# A nanobody against a RelE/StbE toxin

The starting design is a nanobody that lies mainly against a helical surface of its target, a RelE/StbE replicon stabilization toxin from Gammaproteobacteria. All structures and binding outcomes here are computed from models of the complex, and none is measured.

Target sequence: MYKLTYKKSALKALQKIPKAQALKMHQELTAMAQAPYAYKGDWKPMKGQPFWRLRRGSYRAICSIDNGELVVLVLKVGARGDVYK

Starting nanobody: QVQLVESGGGLVQPGGSLRLSCAASGITFSESIMGWYRQAPGKQRELVARSFPPYPPIYADSVKGRFTISRDNDKSTVYLQMNSLKPEDTAVYYCNIDYLNLRPAGVIYSWGQGTQVTVSS

In silico complex, binder last:
């Protein structure tokens, strides 16, 4: 089990999205932090970087995993590659 | 301010059962992640069970099949049903809350005062 923490900028990003989505993101990050290497959601290492990405609908959380901690570094809103099709 | 009050601990024989309760106030209970942790003398506090709907509850391997976490949102209370108790379950049991607050932004991570469970013949 990993301790989940947020950088200040990620917390501020949570304030800028609908409350229901912020709660769902927190809940999914919490579930994933129980066993990050066995989590079956849309959770993947980022190529060439010491970071991981959780995708949840149009939201992404960029995280680091270190010494029993999972730190949410950035939370982003972004469309997938078909946003302008 | 968040307050958590545990109850239901006590002395019980091996093979017995207890039901712990934790009443929460000062927060929106239905939005909270609730958990039970325990700490035996000389040991680190460890997770026992965690409830965070809509996800399935999580249990420590040592208690799976014997303990059940449940919640009653109308009473703002989380429960831990402990069956088939063993001497190794002897510990102080702590209720824990994890609540995402948005204004001001932060995670509230609070503990109750604990309730003693002693399993001994």
């Amino acid at each position: 089990m990993y301790k989940l923490t947020y950088k200040k900028s990620a917390l501020k990003a949570l304030q800028k999205i609908p409350k229901a989505q912020a709660l769902k993101m927190h809940q999914e990050l919490t579930a994933m932090a129980q066993a990050p290497y066995a989590y079956k959601g849309d959770w993947k290492p980022m190529k060439g970087q010491p970071f991981w990405r959780l995708r949840r609908g149009s939201y992404r959380a960029i995280c680091s995993i270190d010494n029993g901690e999972l730190v949410v570094l950035v939370l982003k809103v972004g469309a997938r590659g078909d946003v302008y099709k | 301010q968040v307050q958590l009050v545990e109850s239901g601990g006590g002395l019980v024989q091996p093979g017995g059962s207890l039901r712990l309760s934790c009443a929460a106030s000062g927060i929106t209970f239905s939005e909270s992640i609730m958990g039970w942790y325990r700490q035996a003398p000389g040991k680190q506090r460890e997770l026992v069970a965690r409830s965070f709907p809509p996800y399935p509850p999580i249990y420590a391997d040592s208690v799976k099949g014997r303990f059940t976490i449940s919640r009653d949102n109308d009473k703002s209370t989380v429960y831990l049903q402990m069956n088939s108790l063993k001497p190794e379950d002897t510990a102080v049991y702590y209720c824990n809350i994890d609540y995402l607050n948005l204004r001001p932004a932060g995670v509230i991570y609070s503990w109750g005062q604990g309730t003693q469970v002693t399993v001994s013949s």

Numbering is sequential along each chain and follows no antibody scheme. In the binder's CDR3, Leu100, Leu102, Ala105 and Val107 cover a patch that includes the target's Tyr6, Leu11, Leu14, Ala22 and Leu23. Asp98 hydrogen-bonds to target His26, and Arg103 to the backbone of target Gln15.

In CDR1, Glu31 forms a salt bridge with target Lys19, while Ile33 rests against Thr30. CDR2 places Phe52, Tyr55 and Ile58 along the target helix between Gln27 and Gln34, and framework Leu47 meets target Met1. Each candidate is made from the running best, initially this design.

## CDR2 and Leu100

Is the candidate with R50H and L100Y predicted to outperform the running best? No, it underperforms by a wide margin, and the model cannot place it reliably. Binder Arg50 only grazes target Thr30 and Gln34, whereas Leu100 nestles among Leu14, Ala22, Leu23 and His26. Tyrosine may crowd that site, but either change could be responsible.

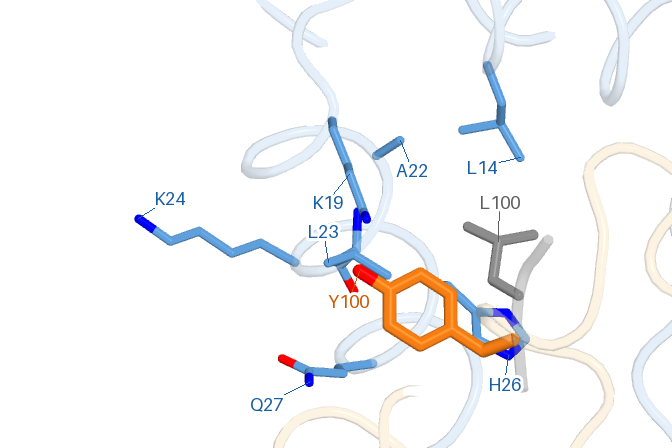
L100Y, laid onto the earlier pose near target Leu14, Ala22, Leu23 and His26, with the old side chain gray, the new one orange and target residues blue. The close-ups each come from a single predicted structure, whose polar contacts are dashed; the discussion ignores those that don't recur across predictions.

How does the candidate with Y55Q and L100M bind compared with the running best? It is predicted to bind far more weakly, with no dependable pose. It gives up the ring that lies against target Gln27, Glu28 and Ala31, and trades branched leucine for flexible methionine. Either could loosen the fit.

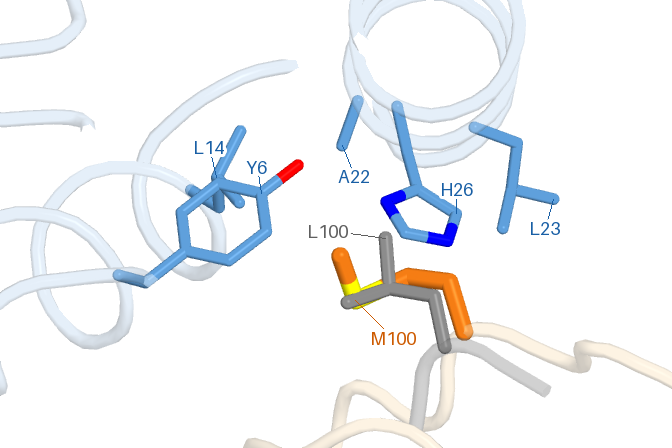
L100M with target Tyr6, Leu14, Ala22, Leu23 and His26.

Do F52E and P104S hurt binding? Yes, they hurt predicted binding badly and leave the pose uncertain. Binder Phe52 sits against target Ala31, while Pro104 only brushes Gln15. A charge facing alanine could be costly, as could the loss of proline's stiffness in CDR3.

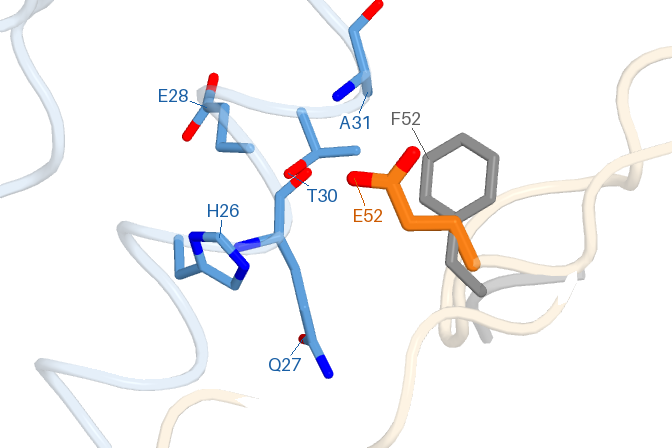
F52E, laid onto the earlier pose near target Gln27, Thr30 and Ala31.

Does the Y55R candidate outperform the running best? Yes, it outperforms in predicted binding and becomes the running best. Tyrosine rests against target Gln27, Glu28 and Ala31; arginine keeps the Gln27 contact and hydrogen-bonds to Tyr39. Its long stem and polar tip seem to suit this spot. Elsewhere, binder Tyr37 meets target Met1, and the backbone of binder Pro53 gains a hydrogen bond to Gln27.

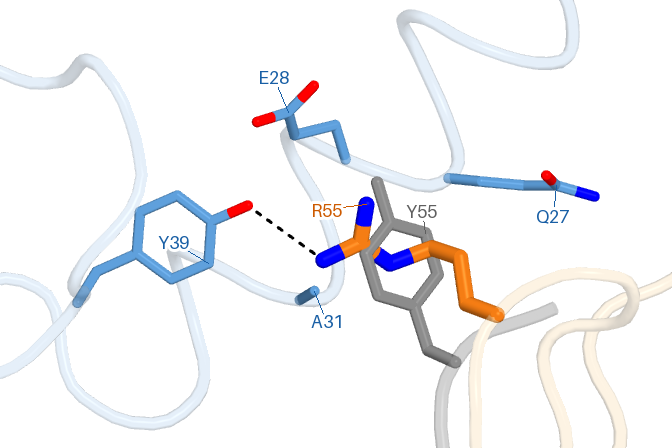
Y55R with target Gln27, Glu28, Ala31 and Tyr39.

How does the R50G candidate compare with the running best? It is expected to bind more weakly. The arginine's light contacts with target Met1, Thr30 and Gln34 disappear, although binder Ile58 gains contact with Ala31. Glycine may leave a gap or make the base of CDR2 too flexible.

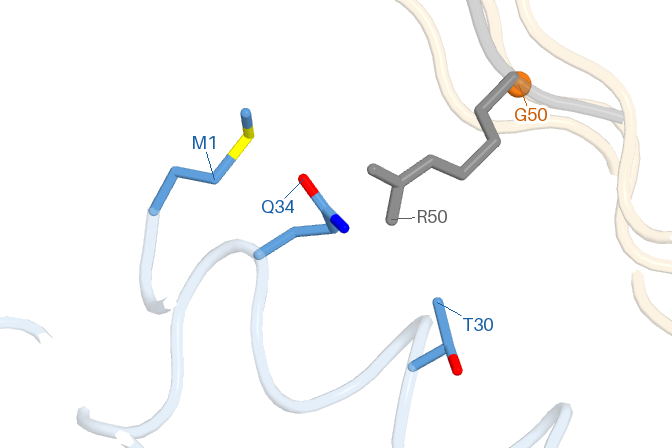
R50G with target Met1, Thr30 and Gln34.

## The CDR3 loop and position 55

Does G106R hurt binding? No, predicted binding is essentially unchanged, and the running best stays. Glycine and arginine both just skim target Leu11, which suggests that the added side chain finds room but no useful partner.

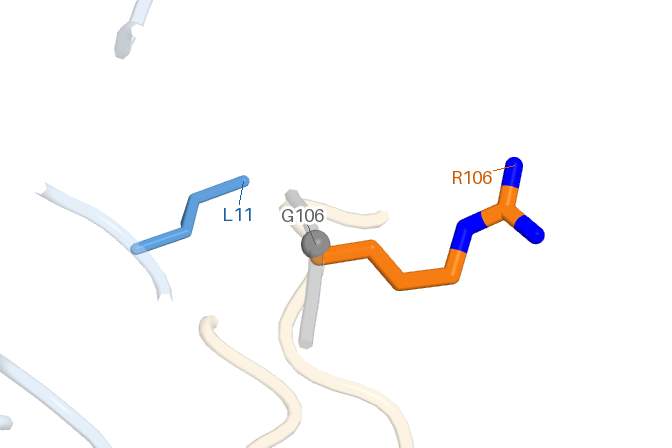
G106R beside target Leu11.

Is the R55A candidate expected to outperform the running best? No, it falls far short. Alanine is too short to maintain the contact with target Gln27 and has no group to bond with Tyr39. Binder Asp98 gains close contact with target His26, but this apparently does not compensate.

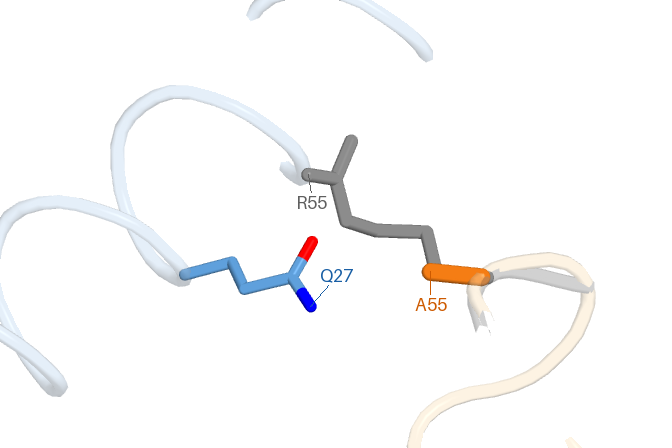
R55A near target Gln27, with the old binder laid onto the new pose.

How does the A105G candidate bind relative to the running best? Its modelled binding is weaker. Binder Ala105 fits against target Leu11 and Gln15, which glycine hardly reaches. Even a methyl group seems useful here, by filling space or by steadying the loop.

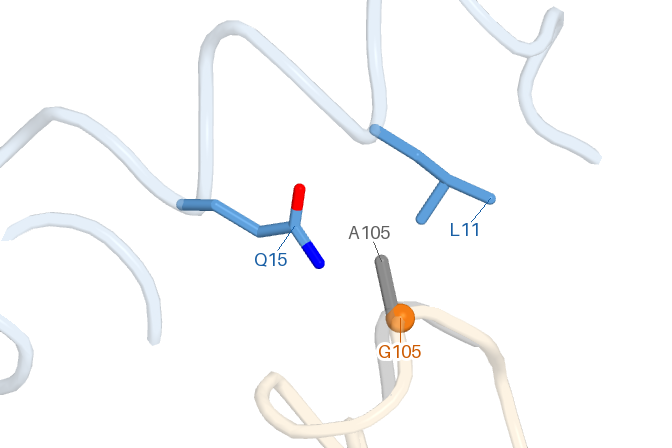
A105G with target Leu11 and Gln15.

Does L102P hurt binding? Yes, the predicted loss is large, and no reliable pose emerges. Binder Leu102 lies against target Leu14, Lys19 and Ala22, and its backbone hydrogen-bonds to Gln15. Proline has less reach, lacks a backbone NH and restricts the loop, so it could disturb both kinds of contact.

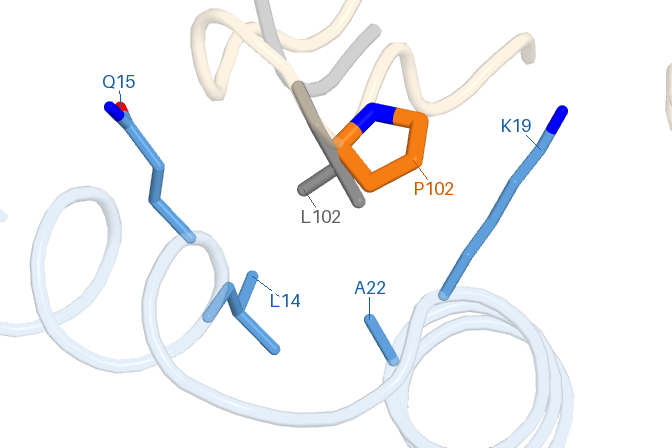
L102P with target Leu14, Gln15, Lys19 and Ala22.

Does the candidate with R55A and G106V outperform the running best? No, it underperforms in predicted binding. Ala55 only grazes target Gln27, without the bond to Tyr39, and Val106 skims Leu11 as glycine does. Also lost are the contacts of binder Glu31 with Leu23 and Phe52 with Ala31, and the Pro53 bond to Gln27. The contacts do not explain why the decline is milder than with R55A alone.

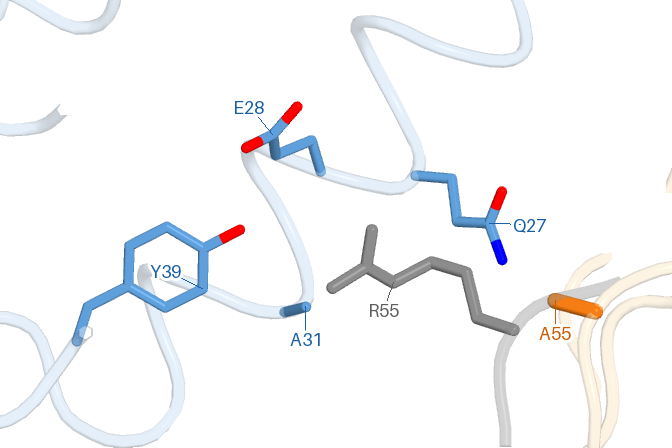
R55A with target Gln27, Glu28, Ala31 and Tyr39.

How does the V107E candidate compare with the running best? It is predicted to bind far more weakly, and its placement is uncertain. Binder Val107 sits against the rings of target Tyr6, on a strand, and His26. Putting a carboxylate there probably costs favorable contact with water while losing a compact nonpolar fit.

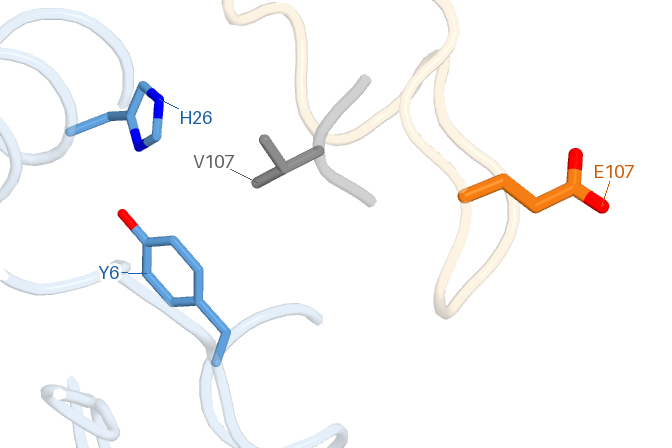
V107E, laid onto the earlier pose beside target Tyr6 and His26.

## Along the helix from His26 to Gln34

Do I58G and D98Q hurt binding? Yes, they hurt predicted binding severely, leaving no trustworthy pose. In the running best, Ile58 only brushes target Gln34, while Asp98 hydrogen-bonds to His26. Longer, neutral glutamine may miss that bond, and glycine may loosen CDR2, but the effects cannot be separated.

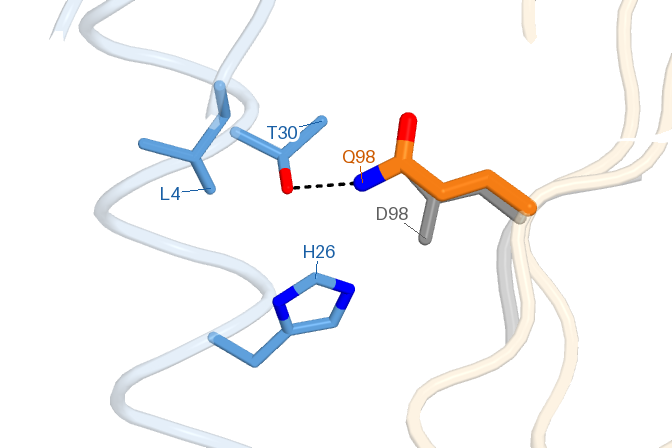
D98Q with target Leu4, His26 and Thr30.

Is the R55K candidate predicted to outperform the running best? No, it underperforms. Lysine rests against target Glu28, giving up both the Gln27 contact and the Tyr39 bond. Positive charge alone therefore seems insufficient; arginine's reach and broad hydrogen-bonding tip probably matter too.

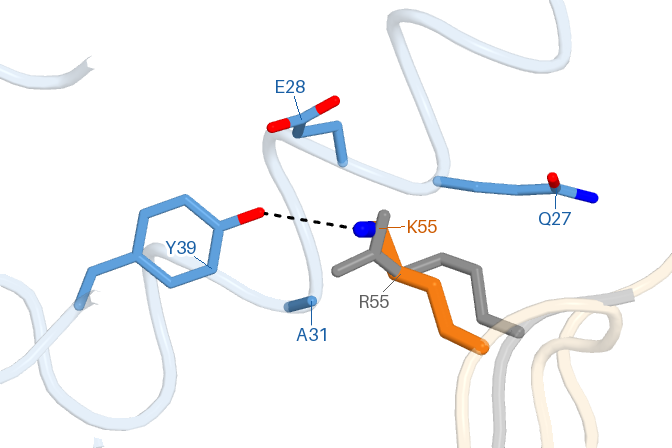
R55K with target Gln27, Glu28, Ala31 and Tyr39.

How does the candidate with I33N and L100F compare with the running best? Its computed binding is far weaker, with no settled pose. Asparagine makes polar a position that lies against target Gln27 and Thr30. Phenylalanine stays hydrophobic but may be too bulky for the leucine site between Leu14 and His26. Neither is tested alone.

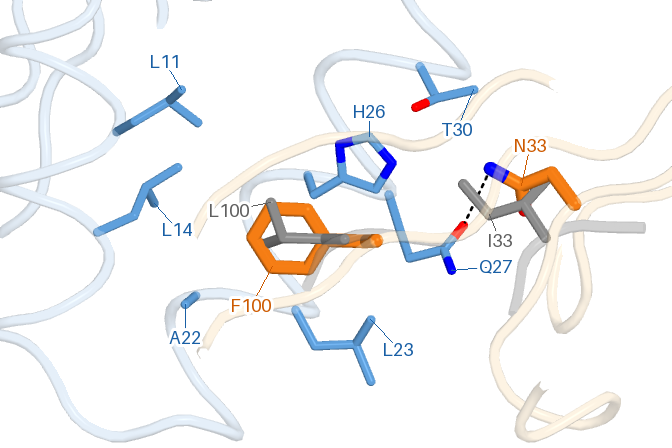
L100F and I33N with target Leu14, Ala22, Leu23, His26, Gln27 and Thr30.

Does F52T hurt binding? Yes, it greatly weakens predicted binding. In the running best, the Phe52 ring spans target Gln27, Thr30 and Ala31, whereas threonine holds no lasting contact. This single change suggests that the helix needs a broad nonpolar side chain here.

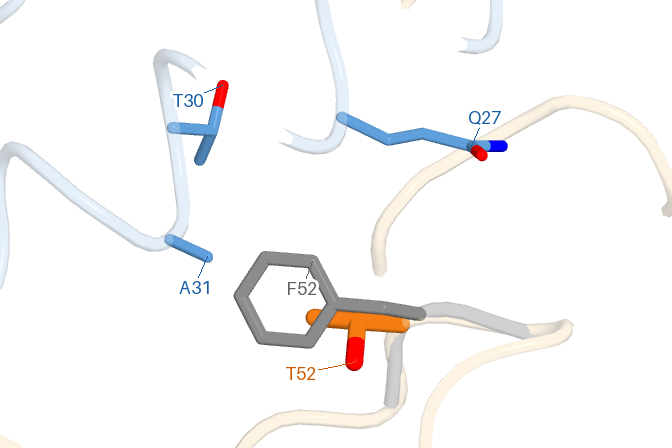
F52T with target Gln27, Thr30 and Ala31.

Is the candidate with I58E and L100E expected to outperform the running best? No, it underperforms heavily, and the model finds no convincing placement. One charge replaces a light contact with target Gln34; the other replaces the leucine among Leu14, Ala22, Leu23 and His26. Burying the latter is the likelier problem, though that is an inference.

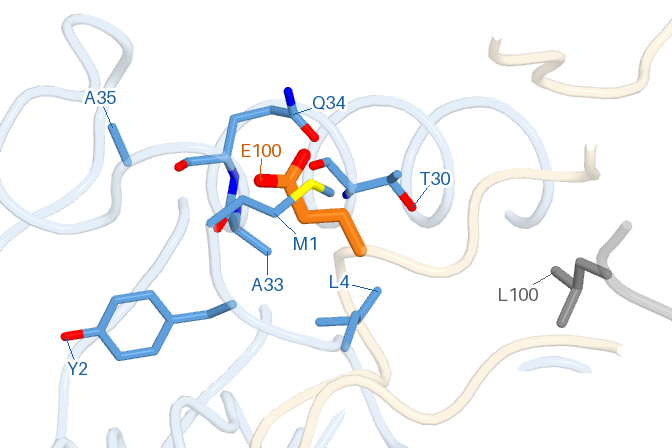
L100E, laid onto the earlier pose, with target Met1, Tyr2, Leu4, Thr30 and Gln34 drawn.

## CDR2 and CDR3 on the helical face

How does the candidate with R50Q and P54F compare with the running best? It is predicted to bind far more tightly, and it becomes the running best. Gln50 hydrogen-bonds to target Gln34, which arginine only grazes. Where Pro54 just brushes Gln27, Phe54 covers Leu23, Lys24 and Gln27, and its backbone bonds to Gln27 as the Pro53 bond is lost.

Nearby, binder Arg55 now forms a salt bridge with target Glu28, Leu47 meets Gln34, and Ile58 meets Ala31. Both the new polar pairing and the wider nonpolar contact plausibly help, so neither change gets sole credit.

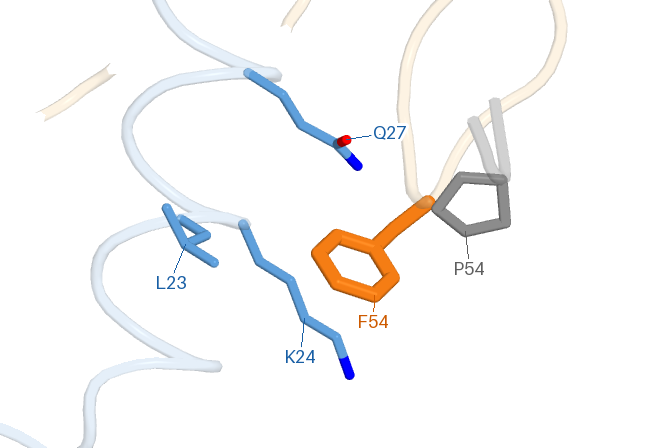
P54F with target Leu23, Lys24 and Gln27.

Do R55E and L102N hurt binding? Yes, the predicted loss is large. Glu55 still touches target Gln27 but loses Ala31 and the salt bridge to Glu28, which it may repel. Asn102 keeps the backbone bond to Gln15 but loses leucine's fit against Leu14, Gln15, Lys19 and Ala22. Binder Ala105 also parts from target Leu11. Either change could account for the decline.

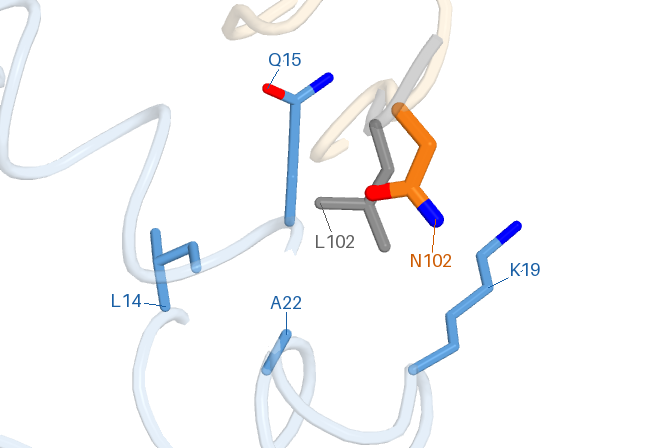
L102N with target Leu14, Gln15, Lys19 and Ala22.

Does the candidate with D98Y and R103L outperform the running best? No, it underperforms in predicted binding. Tyr98 trades the hydrogen bond to target His26 for one to the Leu4 backbone, and lies against Leu4, His26 and Thr30. Arg103 has no stable contact in the running best, and Leu103 only skims Gln15. Binder Ile33 gains contact with His26, and Tyr37 and Gln50 with Gln34. These gains leave the decline unexplained, though losing the aspartate's bond may contribute.

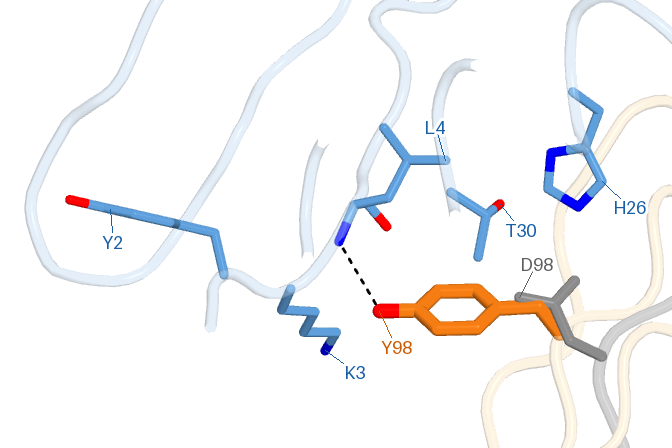
D98Y with target Leu4, His26 and Thr30.

## What this target wants

The best design overall carries Y55R, R50Q and P54F. Its modelled interface is confident, and its predicted binding is far better than that of the start.

Final nanobody: QVQLVESGGGLVQPGGSLRLSCAASGITFSESIMGWYRQAPGKQRELVAQSFPFRPPIYADSVKGRFTISRDNDKSTVYLQMNSLKPEDTAVYYCNIDYLNLRPAGVIYSWGQGTQVTVSS

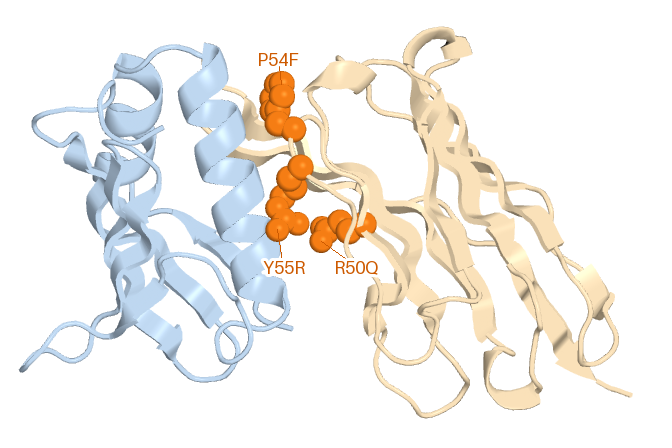
The final complex, with the target pale blue, the binder pale orange and side chains that differ from the start as orange spheres.

In CDR2, the predictions favor a broad nonpolar ring at 52 over target Gln27, Thr30 and Ala31, and arginine at 55 within reach of Glu28. They also favor, as a pair, glutamine at 50 facing Gln34 and phenylalanine at 54 over Leu23 and Lys24.

In CDR3, they favor keeping compact nonpolar side chains: Leu102 by target Leu14 and Ala22, Ala105 by Leu11, and Val107 by Tyr6 and His26. Leu100, Asp98 and CDR1's Ile33 also look worth keeping, although each is only ever changed alongside another residue. The Glu31 salt bridge to target Lys19 is present in the starting and final designs but untested, and position 106 tolerates arginine without gain.

The predictions argue against shrinking 52 or 55, substituting lysine at 55, and placing glycine at 50 or 105, proline at 102 or a negative charge at 107.